Client: The target is a DUF192 domain-containing protein from an archaeon.

Target sequence: MIKNKTTNQLITTKVIRAKSFWRQGLGLMFHKRNNLIMHFKQTKTISLHNFFVFYPLEIIILNKYREVIEINPAFKPFTFYTAKNKGSYCIELGTIDATNKVSIGDVLEF

Starting nanobody: QVQLQESGGGLVQAGGSLRLSCAASEHISDNYLLGWFRQAPGKEREFVAAINWAIRRTYYADSVKGRFTISRDNAKRTQYLQMSSLKPEDTAVYYCAAIEDLGGRSIEGFKAYWGQGTQVTVSS

Structure prediction before any mutation:
Amino acid sequence: MIKNKTTNQLITTKVIRAKSFWRQGLGLMFHKRNNLIMHFKQTKTISLHNFFVFYPLEIIILNKYREVIEINPAFKPFTFYTAKNKGSYCIELGTIDATNKVSIGDVLEF
Amino acid sequence: QVQLQESGGGLVQAGGSLRLSCAASEHISDNYLLGWFRQAPGKEREFVAAINWAIRRTYYADSVKGRFTISRDNAKRTQYLQMSSLKPEDTAVYYCAAIEDLGGRSIEGFKAYWGQGTQVTVSS
């Protein structure tokens, strides 16, 4: 479950939590739309590929306080995305309309 | 370590056809994504076509759908891009790629082998 704590709005009830490198890709592949949370141990510039996910993704980048610092509403297949800001979490959403519920500076609960 | 070499580029008139080849130095596992990308001067490298051999699925950029066909010959360790109805806008350096699925979404889990590229020039 991902909730916007700032607005008290539910974003999604279904999410896969990436505990290991091996589980990140499995959650978003094979023609099913899924949502994924990635946690990076150190705050870093987050760079992603969309080569094995064959649908567009919505991307939310968060700092270590789970505050939204960057949004990419349309991460197309067969492209790369590098966040402009360093972050600690990345949420990849396979469901369209999720980023309409989120603004820069909002704090998310997950 | 896989090495890729493109061939078949050249100069062609608009409306013409070319077939690009990409030879691999060794067998590439069926779980790799095989693809073609292109880069025109002053532009970022863009996706053209890909084949997921394990599930027999092909993918094309909208700009080339119906004109380009990607295929693979496992016996020869070669993938092909058949290009037809070529336009001046297709002028670019074309790169083949073999992309290993390491299961990661971040770029650190992304492992790609790229060819050196072959020039395609389409004159009006």

Consultant: All structures and outcomes here are model predictions, with no binding measurements behind them.

Client: What does N to R at position 52 do, numbering sequentially along the nanobody?

Consultant: This variant is more likely to bind, by the model, and becomes the running best. In CDR2, N52 only grazes target F54, while the longer arginine also brushes target M29 and F52. Reach may help, but such faint contacts explain little.

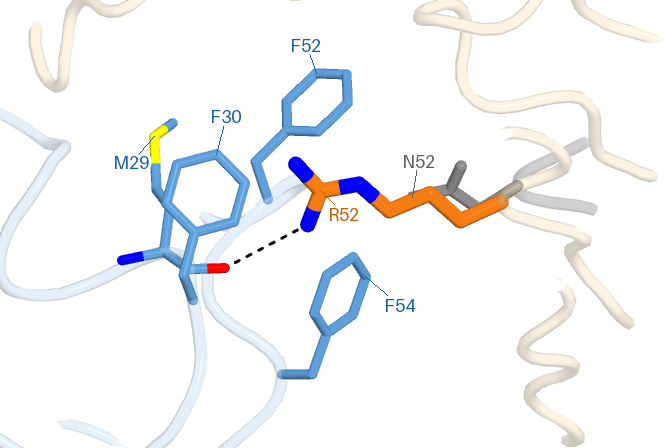
N to R at position 52 near target M29, F30, F52 and F54, with the old side chain gray, the new one orange and target residues blue. The close-ups each come from a single predicted structure, whose polar contacts are dashed; the description keeps to bonds found in a majority of the models.

Client: Next, R to K at position 105, I to M at 107 and G to N at 109?

Consultant: These CDR3 mutations are predicted to be helpful together, and all carry forward. K105 keeps the salt bridge to target E92 and adds a hydrogen bond to target N50. M107 extends isoleucine's contacts with target S47 and F80 to L48 and H49, while N109 stays peripheral. No single mutation can take the credit.

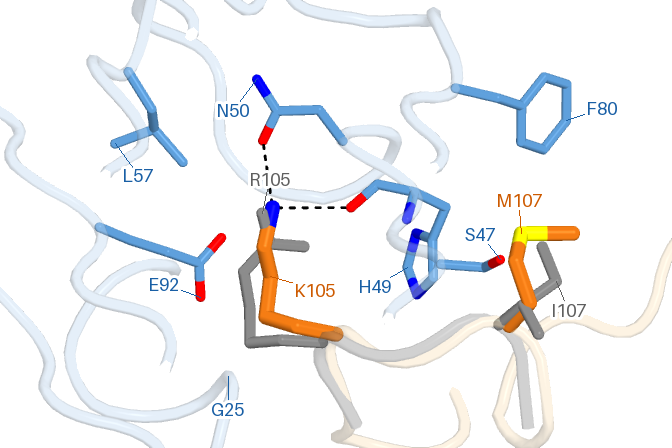
R to K at position 105 and I to M at 107, with target S47, H49, N50, F80 and E92.

Client: And K to R at position 105, S to T at 106 and F to I at 110?

Consultant: By the model, this variant is more likely to bind, so it takes over as the running best. The restored arginine still pairs with target E92. T106 rests against target F40, which serine only skimmed, perhaps thanks to its extra methyl group. I110 keeps target H49 and F51 but trades F80 for F52.

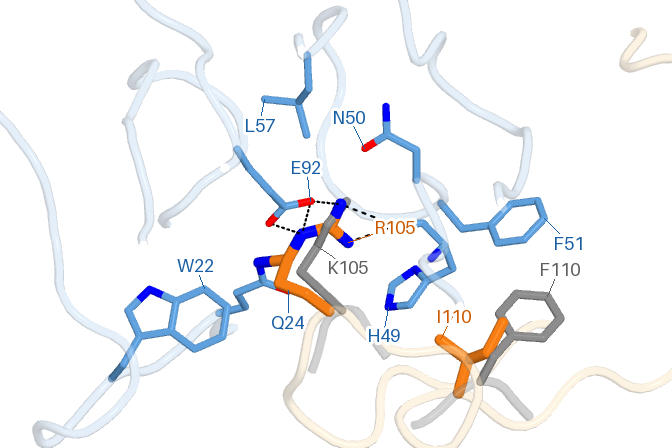
K to R at position 105 and F to I at 110, with target Q24, H49, F51 and E92.

Client: What about E to K at position 100, M to A at 107 and A to I at 112?

Consultant: The combination is predicted to be helpful and is kept. I112 meets target F51 and F80, where alanine had no stable contact, so added hydrophobic burial may contribute. A107 gives up target L48 and H49 but retains its backbone hydrogen bond to S47. Position 100 remains marginal, and binder E108 loses its salt bridge to target K44.

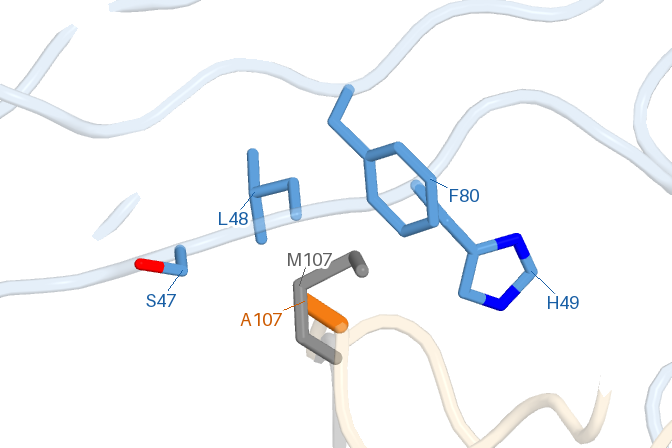
M to A at position 107, with target S47, L48, H49 and F80.

Client: How does L to Y at position 33 fare?

Consultant: It is predicted to be harmful, so leucine stays. L33, in CDR1, nestles among target F51, F52, F54 and F78, whereas tyrosine holds only F52 and F54. A rigid ring with a polar tip probably fits this aromatic cluster less well.

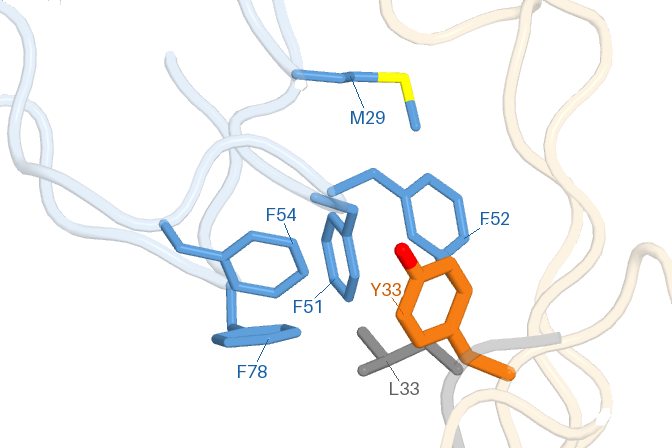
L to Y at position 33, with target F51, F52, F54 and F78.

Client: Suppose L to Y at position 33 comes with R to S at 52 and R to G at 56?

Consultant: That variant is less likely to bind than the running best, by the model. Y33 again misses target F51 and F78. In the running best, R52 lies against target F30 and F54, contacts the short serine loses. Position 56 has no lasting contact either way.

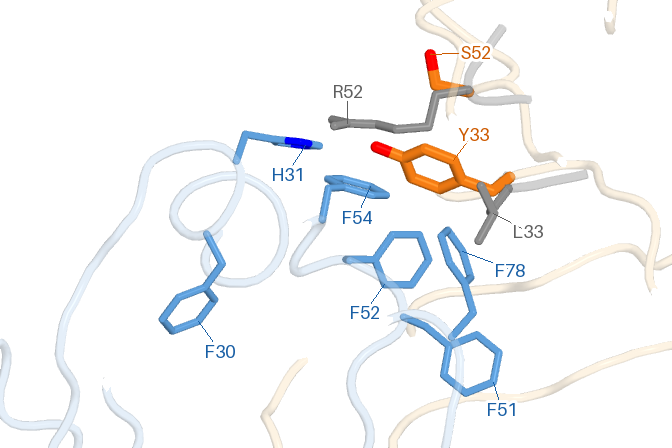
L to Y at position 33 and R to S at 52, with target F30, F51, F52, F54 and F78.

Client: What happens with G to K at position 103, A to S at 107 and I to T at 110?

Consultant: These are predicted to be very harmful and are dropped. The model cannot place the nanobody reliably, so the new contacts are unknown. Threonine may be too polar for I110's place among target F51, F52 and F80, or the loop may need glycine's flexibility at 103.

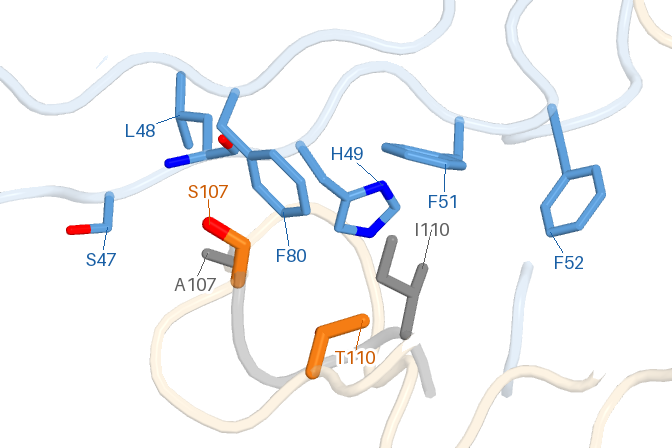
A to S at position 107 and I to T at 110, with target S47, H49, F51, F52 and F80.

Client: Then A to M at position 50, R to Q at 105 and I to R at 112?

Consultant: The model rates this variant less likely to bind, and the running best stands. Neutral Q105 replaces the salt bridge to target E92 with a hydrogen bond. R112 keeps target F80 but loses F51, and its charge may suit those rings poorly. M50 touches target F78 just as alanine does.

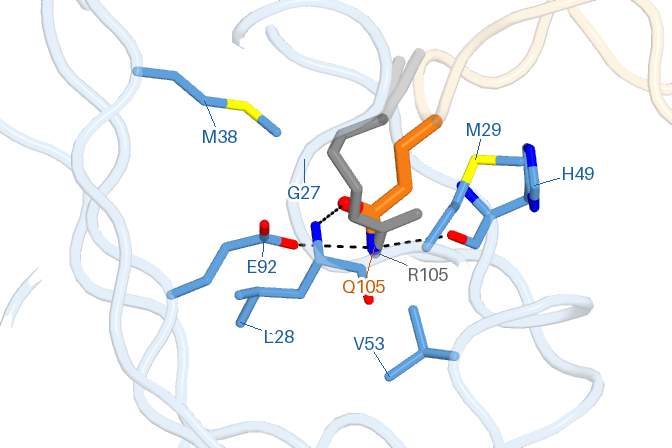
R to Q at position 105, with target L28, M29, M38, H49 and E92.

Client: And R to L at position 52, R to G at 105 and I to F at 110?

Consultant: This one is far less likely to bind, by the model, and is discarded. G105 keeps only backbone bonding to target H49, losing the E92 salt bridge and contacts with F21, L36 and M38. The nanobody shifts: L52 moves to target L26, and binder L33 leaves target F51, F54 and F78. F110 loses target F52, but phenylalanine served in earlier designs, so the missing R105 side chain seems the likelier cause.

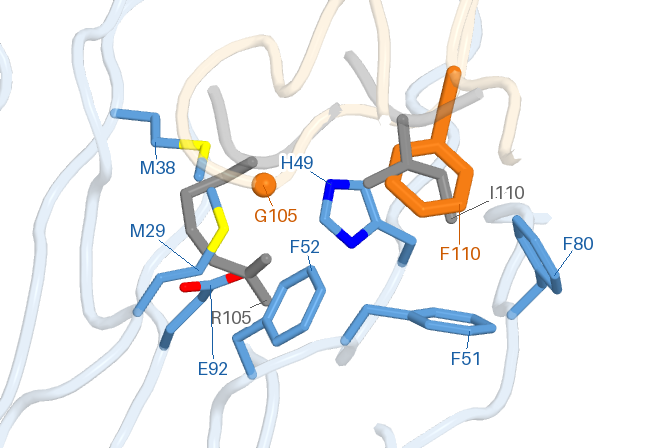
R to G at position 105 and I to F at 110, with target M38, H49, F51, F52, F80 and E92.

Client: What of L to F at position 33, R to L at 52 and D to V at 101?

Consultant: The set is predicted to be strongly harmful and goes no further. F33 reaches target F30 and F52 but abandons F51, F54 and F78, suggesting that a ring fits poorly even without a hydroxyl. L52 loses arginine's contacts. V101 keeps target F52 and adds M29, apparently without compensating.

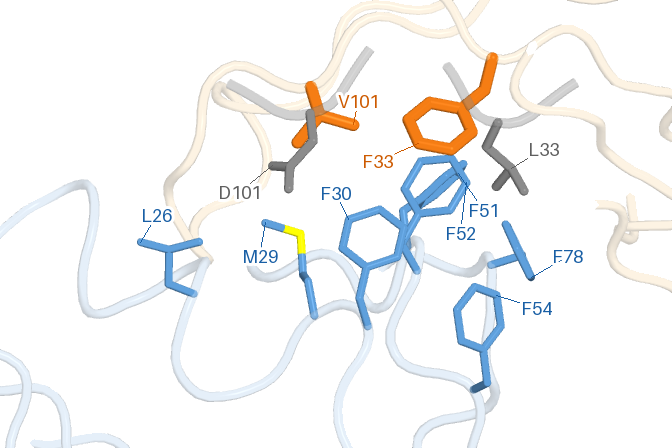
L to F at position 33 and D to V at 101, with target M29, F30, F51, F52, F54 and F78.

Client: How about L to I at position 33, G to F at 103 and G to K at 104?

Consultant: By the model, the variant is much less likely to bind, so it is set aside. I33 retains only target F52, K104 loses glycine's backbone hydrogen bond to target H49, and F103 merely skims target W22 and G25. Binder A50 and Y59 also lose target F78. Either isoleucine's branching or crowding in CDR3 could be responsible.

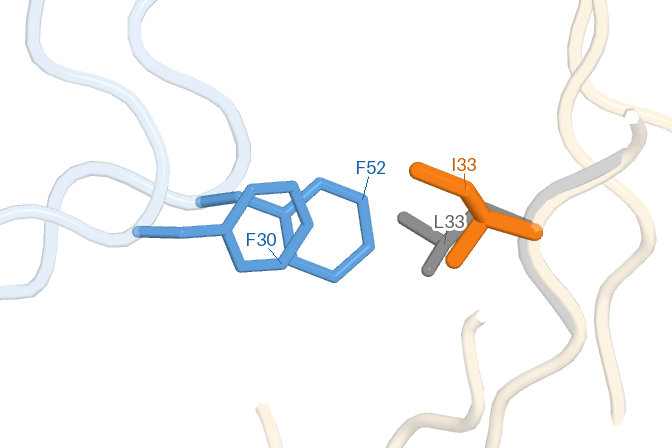
L to I at position 33, with the old binder laid onto the new pose beside target F30 and F52.

Client: Next, R to V at position 52, Y to Q at 59 and A to L at 107?

Consultant: They are predicted to be harmful, leaving the running best unchanged. V52 swaps target F30 and F54 for M29. Q59 still meets target F54 and F78, though without an aromatic ring. L107 adds target L48 and H49, as methionine did in an earlier improvement, so its size is a less obvious suspect than the other mutations.

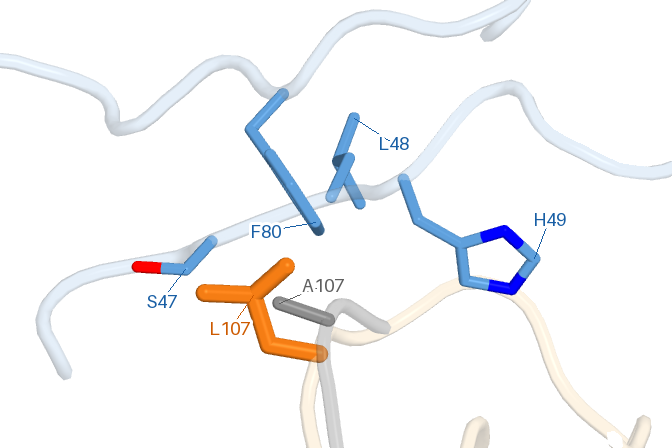
A to L at position 107, with target S47, L48, H49 and F80.

Client: What does N to D at position 109 do?

Consultant: It is predicted to be harmless, with no clear gain, so asparagine stays. Both residues only brush target H49, which probably leaves the new charge little to act on.

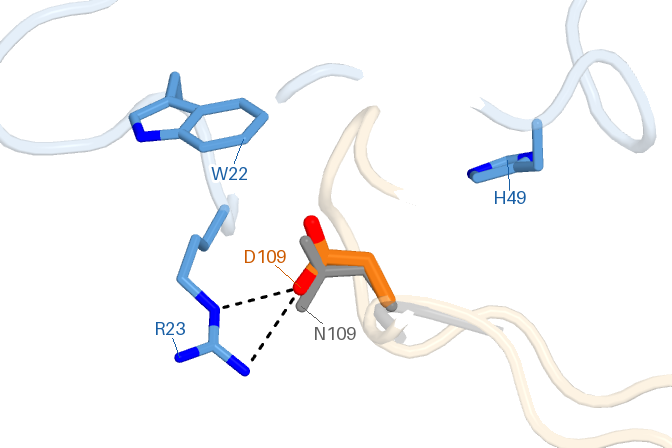
N to D at position 109, with target W22, R23 and H49.

Client: And G to L at position 103, T to S at 106 and A to S at 107?

Consultant: This variant is far less likely to bind, by the model, and is not kept. S106 loses target F40, although S107 gains a hydrogen bond to the backbone of target L48. L103 hardly reaches target L26, where glycine skimmed W22. Those contacts scarcely explain so large a drop, and a disturbed loop shape might.

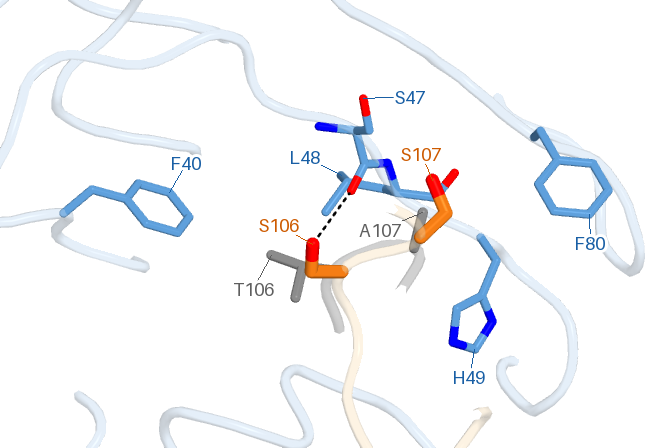
A to S at position 107 and T to S at 106, with target F40, S47, L48, H49 and F80.

Client: What about G to Y at position 103, G to N at 104 and R to K at 105?

Consultant: The prediction is that they are very harmful, so none is adopted. No trustworthy binding arrangement emerges to compare with the bonds G104 and R105 make to target H49. Lysine was tolerated at 105 earlier, which points toward the lost glycines.

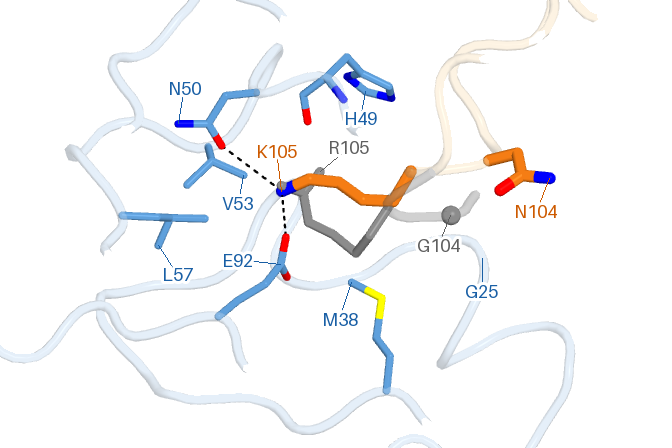
R to K at position 105 and G to N at 104, with target M38, H49, N50 and E92.

Client: And N to L at position 109?

Consultant: That is predicted to be harmless but no better, and the running best remains. Leucine, like asparagine, only grazes target H49, so this position seems fairly indifferent to side-chain chemistry.

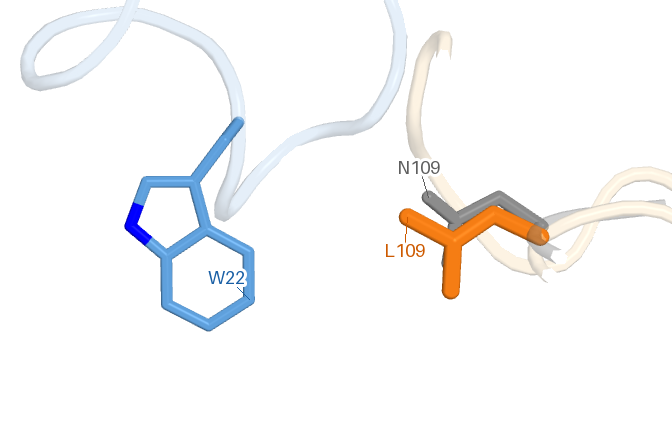
N to L at position 109, beside target W22.

Client: Which design is best overall, and what does this target want?

Consultant: The fourth variant, carrying R52, K100, T106, A107, N109, I110 and I112, has a confidently predicted interface and is far more likely to bind than the start, by the model.

Final sequence: QVQLQESGGGLVQAGGSLRLSCAASEHISDNYLLGWFRQAPGKEREFVAAIRWAIRRTYYADSVKGRFTISRDNAKRTQYLQMSSLKPEDTAVYYCAAIKDLGGRTAENIKIYWGQGTQVTVSS

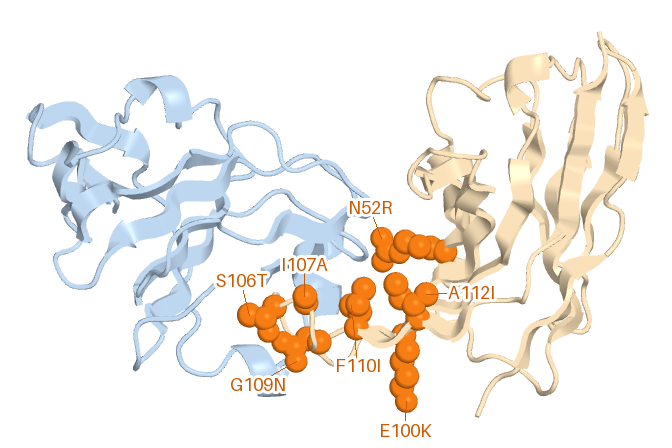
The whole final complex, with the target pale blue, the binder pale orange and side chains that differ from the start as orange spheres.

Consultant: The predictions favor hydrophobic cover for target F51, F52, F54, F78 and F80. Leucine at binder position 33 is central, supported by F37, F47, A50, Y59, I99, I110 and I112, with a long arginine at 52 reaching target F30 and F54.

They also favor CDR3 backbone bonds from binder 104, 105 and 107 to target H49 and S47, a positive side chain at 105 for target E92, and threonine at 106 against target F40. Position 107 accepts small or larger nonpolar residues, and 109 is permissive.

They disfavor rings at 33 and, less certainly because mutations came in groups, uncharged residues at 105, polar ones at 110 or 112, and replacing the glycines at 103 and 104.